A leucine ringed by binder side chains is the landmark of this site on the target, a response regulator receiver protein. It lies on a helix that, with a second helix and nearby loops, faces a helical minibinder of 72 residues. All structures here are computed, and every effect on binding is an estimate that no experiment has tested.

Target sequence: MKKSILIVEDYPEAGATFKELLELLGHEVEWVVNGQSAMQKLNDGAFDLVFMDLNLPDMHGLVLLKQVQDKRLGPNTRFIAVSGHSAKDAAAVEATKVFDHYLEKPIDLAVLNRILSSTA

Starting binder sequence: MKKLLKKLSKKERKEIFKLLEKFQKIIKKRLKNGESEKEVFKYVEKRAKRAGLGPYAPFLLRLFENGFFRKK

The two are predicted to dock like this:
Amino acid sequence: MKKSILIVEDYPEAGATFKELLELLGHEVEWVVNGQSAMQKLNDGAFDLVFMDLNLPDMHGLVLLKQVQDKRLGPNTRFIAVSGHSAKDAAAVEATKVFDHYLEKPIDLAVLNRILSSTA
Amino acid sequence: MKKLLKKLSKKERKEIFKLLEKFQKIIKKRLKNGESEKEVFKYVEKRAKRAGLGPYAPFLLRLFENGFFRKK
């Protein structure tokens, strides 16, 4: 099913390539490079999924998620943490508790497909 | 990449994604076994061309070379 997706990723090649991949699957995709831009997009529109790199240049992804929740943005949105840390690492523990999914880098395409195919 | 996407049916898009999943598994296994990136990507490119998917080979390389799809 076609979804509206926001990617929050500061690395240009990674963001562009991920956008292209999700568009290949037939989704509508927007990509922003920092947390402030993500807040603006979530304020201006609705998304089914947000893929959010935890290591952003202006704030940590946990801080971004808290700001989204405090402003009640994306009430029907699933938020997916994206990180180079394993989900089992101490650094990932809080994110695994508060995000709807945790997606490790390098992105496993089968795992990504399961996330995209699920309904919340 | 967008020009290619505009020409694909929904069924073709799903088939291409399944092939990408397969190539990811092949790349991962071969690199773990000590093959060079150059050799592995050359194999994937050759196989994509045989399947009539040569235009997607540059996308495959970008997908697996950039940091979003690498650990670093």
């Amino acid at each position: 099913m076609k979804k509206s997706i926001l990617i929050v990723e500061d690395y240009p090649e990674a963001g562009a390539t991920f956008k292209e991949l999700l568009e290949l699957l037939g989704h509508e995709v927007e990509w922003v490079v920092n947390g402030q831009s993500a807040m603006q997009k979530l304020n201006d529109g609705a998304f089914d999924l947000v893929f959010m790199d935890l290591n952003l240049p202006d704030m940590h992804g946990l801080v971004l998620l808290k700001q989204v929740q405090d402003k009640r943005l994306g009430p029907n949105t699933r938020f997916i943490a994206v990180s180079g840390h394993s989900a089992k690492d101490a650094a990932a523990v809080e994110a695994t508790k508060v995000f709807d999914h945790y997606l490790e880098k390098p992105i496993d395409l089968a795992v990504l497909n399961r996330i995209l195919s699920s309904t919340a | 990449m967008k020009k290619l996407l505009k020409k694909l049916s929904k069924k073709e898009r799903k088939e291409i994604f399944k092939l990408l999943e397969k190539f990811q598994k092949i790349i991962k296994k071969r690199l773990k076994n000590g093959e060079s990136e150059k050799e592995v990507f050359k194999y994937v490119e050759k196989r994509a061309k045989r399947a009539g998917l040569g235009p997607y080979a540059p996308f495959l390389l970008r997908l697996f070379e950039n940091g979003f799809f690498r650990k670093k």

That leucine is the target's Leu24, and the binder meets the site mainly through its second and fourth helices. Each variant makes its swaps in the reference, the best binder so far, and is compared with it.

If F68N were made, would binding to the target suffer?

Prediction: No, it is expected to hold steady, and the reference stays. Phe68, on the binder's fourth helix, rests against the target's Phe18 and Ile107, whereas the smaller, polar asparagine only grazes that area. The ring seems dispensable in this setting.

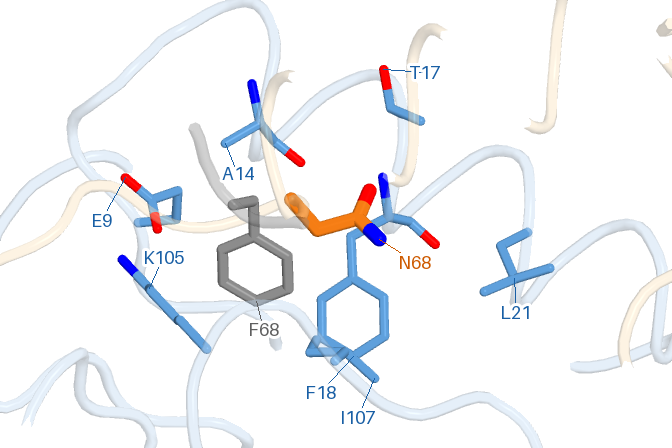
F68N is shown near target Ala14, Phe18 and Ile107, with the old side chain gray, the new one orange and target residues blue. Throughout, dashed lines are the polar contacts of just the one model drawn; the text follows the consensus of the predictions, so the two can differ.

Should R13L with I16E be avoided?

Prediction: Yes, modeled binding drops. On the binder's second helix, Arg13 and Ile16 both touch target Leu24, and Arg13 hydrogen-bonds to the backbone of target Glu23. The variant cannot be placed reliably, so its contacts are unknown. A charge beside leucine is a plausible cause, but the swaps are not separated.

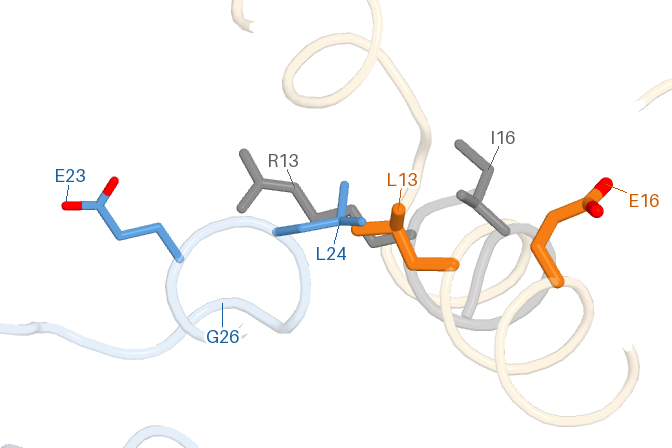
R13L and I16E are shown with target Glu23, Leu24 and Gly26.

Is R13G a gain-of-affinity swap?

Prediction: No, computed affinity is about unchanged, and the swap is not kept. Glycine gives up the hydrogen bond and only brushes target Leu24 and Leu25. Since the arginine appears expendable, the previous loss probably comes from what was introduced, perhaps the binder's Glu16.

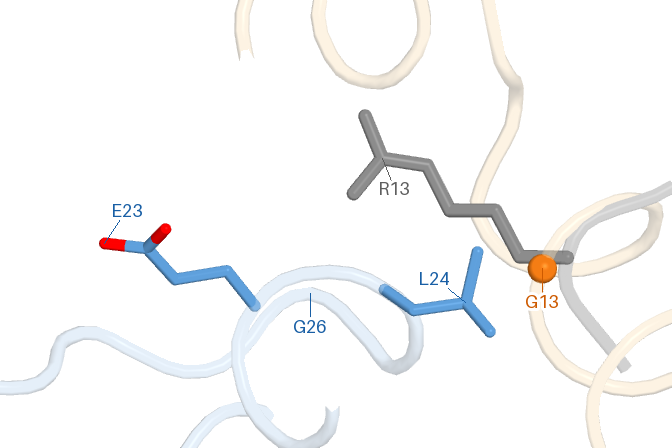
R13G is shown beside target Glu23, Leu24 and Gly26.

Does the R62H variant gain or lose affinity compared with the reference?

Prediction: It loses affinity in the model. Arg62, on the binder's fourth helix, forms a salt bridge with target Glu20. Histidine, shorter and mostly uncharged, settles against target Thr17 instead, and binder Phe59 slips off target Leu21. The missing charge pair likely contributes to the loss.

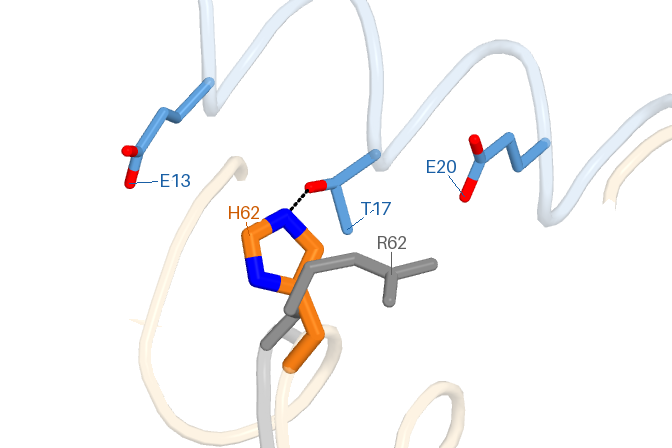
R62H is shown with target Glu13, Thr17 and Glu20.

Before K28I with F69I goes on the order sheet, does the pair hurt binding?

Prediction: No, it is expected to be essentially neutral, and the reference stands. Lys28, on the binder's second helix, only skims target Asp108, and isoleucine there finds no lasting contact. Binder loop position 69 grazes target Pro106 with either side chain, so there seems little to lose.

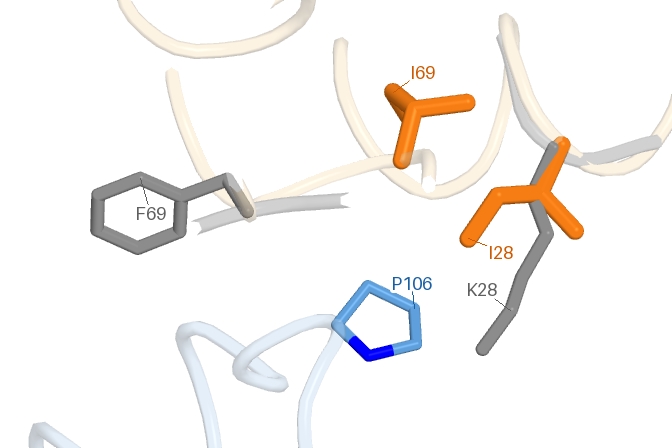
K28I and F69I are shown with target Pro106, the old binder laid onto the new pose.

If R13T and L63F were made, would binding suffer?

Prediction: Yes, modeled binding would suffer. Binder Thr13 trades the hydrogen bond to target Glu23 for one to the backbone of target Leu24. On the fourth helix, binder Phe63 keeps leucine's contact with target Thr17 and extends to Glu20 and Leu21. These reasonable-looking contacts do not explain the decline.

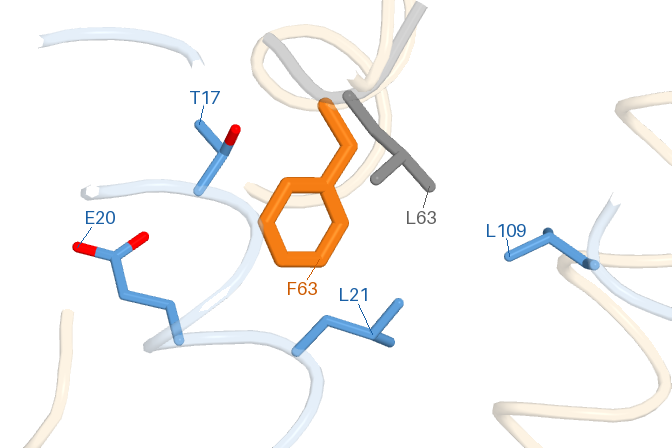
L63F is shown with target Thr17, Glu20, Leu21 and Leu109.

Should L20E be avoided?

Prediction: Yes, computed binding drops sharply. Leu20, on the binder's second helix, lies just within reach of target Leu21, Leu24 and Leu109. With glutamate there, no trustworthy bound arrangement emerges. A carboxylate among leucines would shed water without gaining a polar partner, which probably explains the cost.

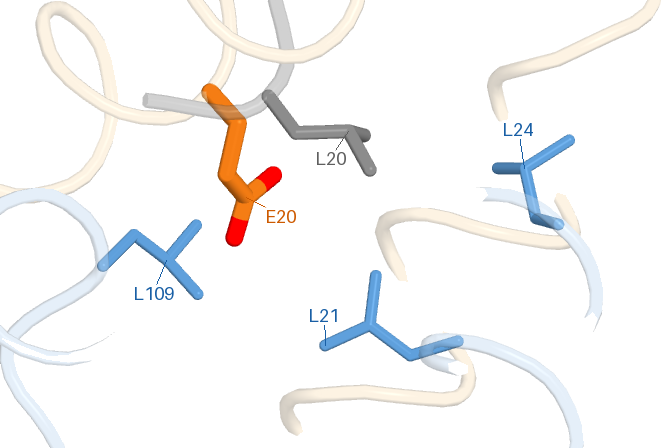
L20E is shown among target Leu21, Leu24 and Leu109.

Is R70E a gain-of-affinity swap?

Prediction: No, expected affinity is about the same, so arginine stays. This binder loop position has only glancing contact with target Pro106 before and after. Reversing a charge seems to matter little when it has no close partner.

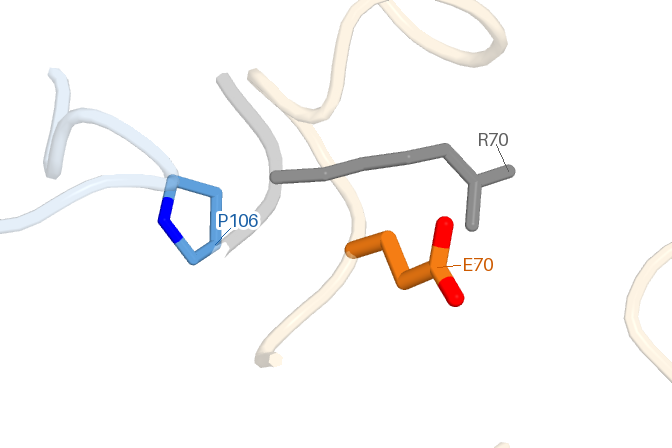
R70E is shown near target Pro106, the old binder laid onto the new pose.

Does the G67I variant gain or lose affinity against the reference?

Prediction: It gains modeled affinity and becomes the new reference. Gly67, on the binder's fourth helix, scarcely reaches target Lys105. Isoleucine nestles against target Thr17, Phe18 and Ile107, and its backbone hydrogen-bonds to that of Ile107. A branched, nonpolar side chain appears to suit this largely hydrophobic patch.

The neighbors shift too. Binder Phe68 leaves the patch, while binder Arg70 gains a salt bridge with target Glu9 and lies against Tyr11 and Ala14. Some of the benefit may come from this rearrangement.

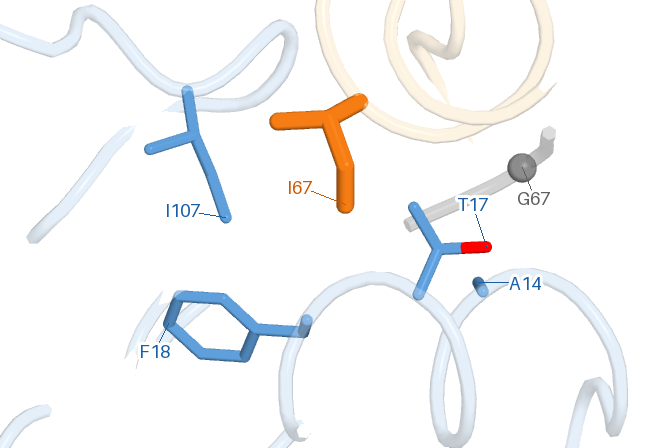
G67I is shown with target Ala14, Thr17, Phe18 and Ile107, the old binder laid onto the new pose.

Before N66D with K72E is ordered, does the pair hurt binding?

Prediction: Yes, computed binding suffers. On the fourth helix, binder Asp66 keeps asparagine's contact with target Glu13 and adds a hydrogen bond to Thr17. The binder's last residue, now Glu72, retains its backbone hydrogen bond to target Lys105. Extra negative charge near an acidic helix may outweigh the added bond, though neither swap can be singled out.

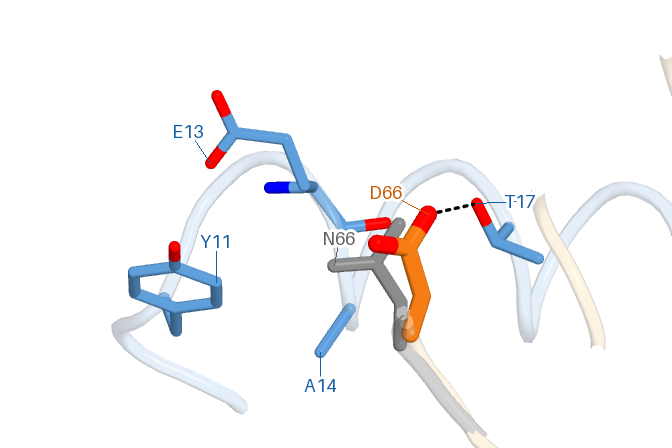
N66D is shown with target Tyr11, Glu13, Ala14 and Thr17.

If L20F and F69L were made, would binding suffer?

Prediction: No, it is expected to improve greatly, and both swaps join G67I in the reference. Binder Phe20 presses against target Leu24, which leucine hardly reached, and binder Glu21 picks up contact with target Ala110. Binder position 69 still only grazes target Pro106. The larger ring filling a hydrophobic gap is the likelier explanation, although the swaps arrive together.

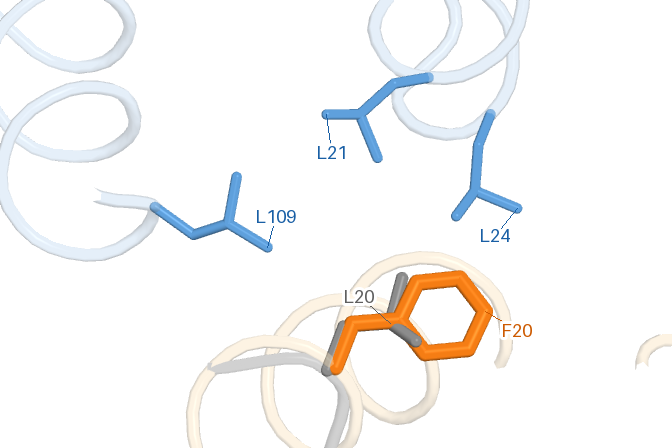
L20F is shown among target Leu21, Leu24 and Leu109.

Should F20L with F68L be avoided?

Prediction: Yes, modeled binding drops. Restoring binder Leu20 loosens the contact with target Leu24, and binder Glu21 leaves target Ala110. Binder position 68 rests on target Leu109 with either side chain. This supports a role for the ring at position 20, without excluding a cost from F68L.

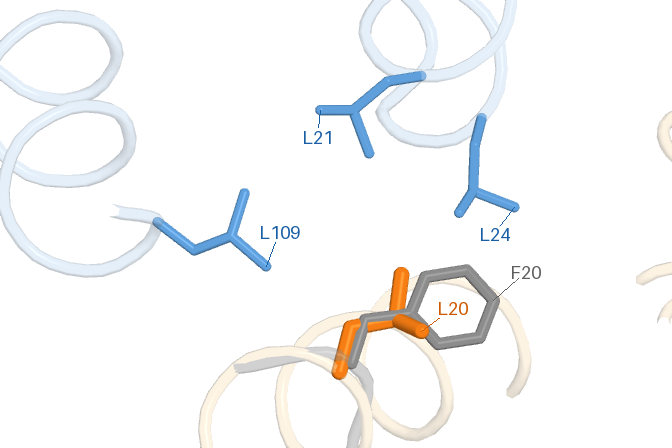
F20L is shown with target Leu21, Leu24 and Leu109.

Is Q24E with N66Y a gain-of-affinity pair?

Prediction: No, it greatly reduces computed affinity. Gln24, on the binder's second helix, hydrogen-bonds to the backbone of target Ile107 and Leu109. Glutamate keeps only the latter bond and sits near the like-charged target Asp108, which loses the salt bridge it has by now formed with binder Lys28. Binder Tyr66 spreads from target Glu13 onto Tyr11 and Ala14, with an unclear effect of its own.

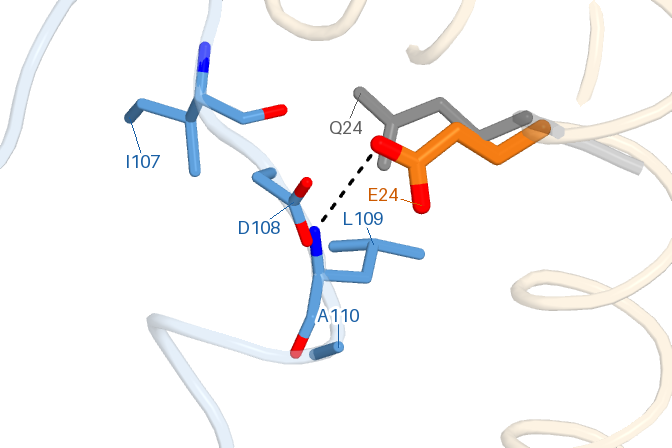
Q24E is shown with target Ile107, Asp108, Leu109 and Ala110.

Does Q24E alone gain or lose affinity relative to the reference?

Prediction: It loses a great deal of modeled affinity. Again the side chain's bond to target Ile107 disappears, as does the bridge between binder Lys28 and target Asp108. Glutamine's amide can both donate and accept hydrogen bonds, whereas charged glutamate can only accept. That difference, plus repulsion from the aspartate, probably explains why this swap is so costly by itself.

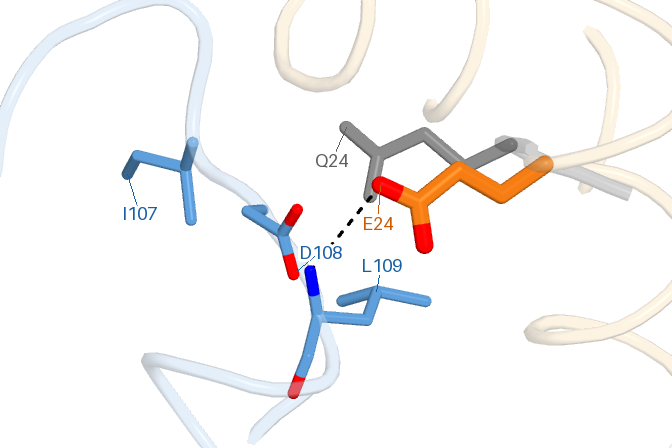
Q24E is shown beside target Ile107, Asp108 and Leu109.

Before Q24E with A51L goes on the order sheet, does the pair hurt binding?

Prediction: Yes, binding is expected to suffer badly. Position 51, on the binder's third helix, has no stable target contact as alanine or leucine. Binder Glu24 still faces target Asp108 and lacks the bond to Ile107, a problem that the leucine apparently does not offset.

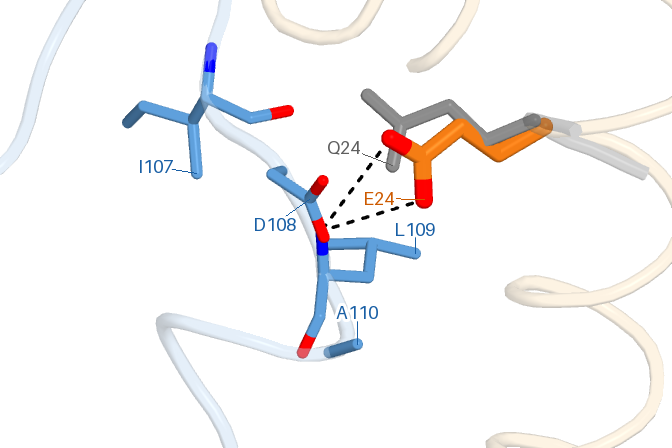
Q24E is shown near target Ile107, Asp108, Leu109 and Ala110.

If E21F and N66W were made, would binding suffer?

Prediction: Yes, computed binding would suffer severely. On the second helix, binder Phe21 keeps glutamate's contacts with target Leu109 and Ala110 and adds Asn113. Binder Trp66 leaves target Glu13 for Ala14, Thr17, Phe18 and Ile107, while binder Ile67 loses its hold on target Thr17 and Phe18. The salt bridge to target Asp108 also goes. Tryptophan may be crowding out a better-fitting neighbor, but neither swap is tested alone.

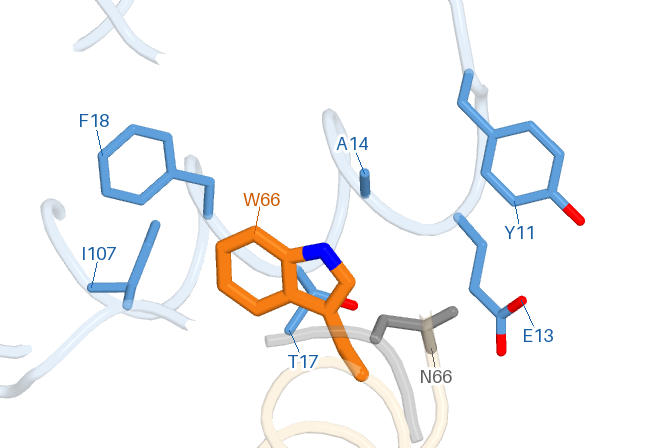
N66W is shown with target Glu13, Ala14, Thr17, Phe18 and Ile107.

The best design overall carries L20F, G67I and F69L. It is predicted to bind far better than the start, with a confidently modeled interface.

Final binder sequence: MKKLLKKLSKKERKEIFKLFEKFQKIIKKRLKNGESEKEVFKYVEKRAKRAGLGPYAPFLLRLFENIFLRKK

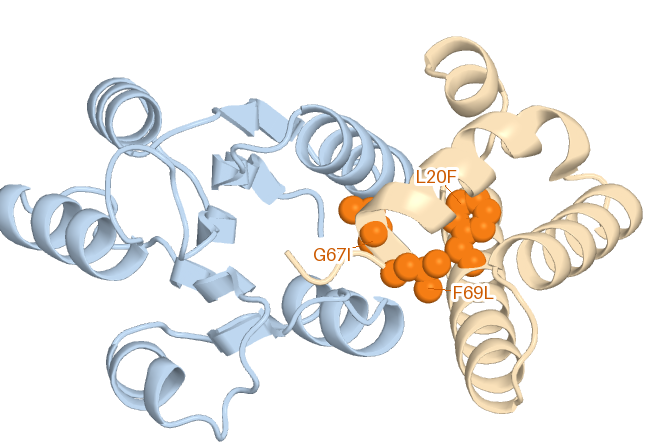
The final complex is shown with the target pale blue, the binder pale orange and the side chains that differ from the start as orange spheres.

The predictions favor a binder that covers the target's hydrophobic surface with well-fitted nonpolar side chains. Binder Ile67 sits against target Thr17 and Phe18, and binder Phe20 probably helps at target Leu24. The binder's Phe17, Phe59 and Leu63 cover target Leu21, though their individual worth is untested.

Around that center, the predictions favor an amide at binder position 24 for the backbone of target Ile107 and Leu109, and arginine at position 62 for target Glu20. Binder Lys28 and Arg70 end up paired with target Asp108 and Glu9, although both tolerate swaps before those bridges form. Above all, the predictions argue against glutamate at binder positions 20 and 24. More tentatively, since the evidence comes from paired swaps, they discourage an acid at 16 or 66 and a bulky ring at 63 or 66.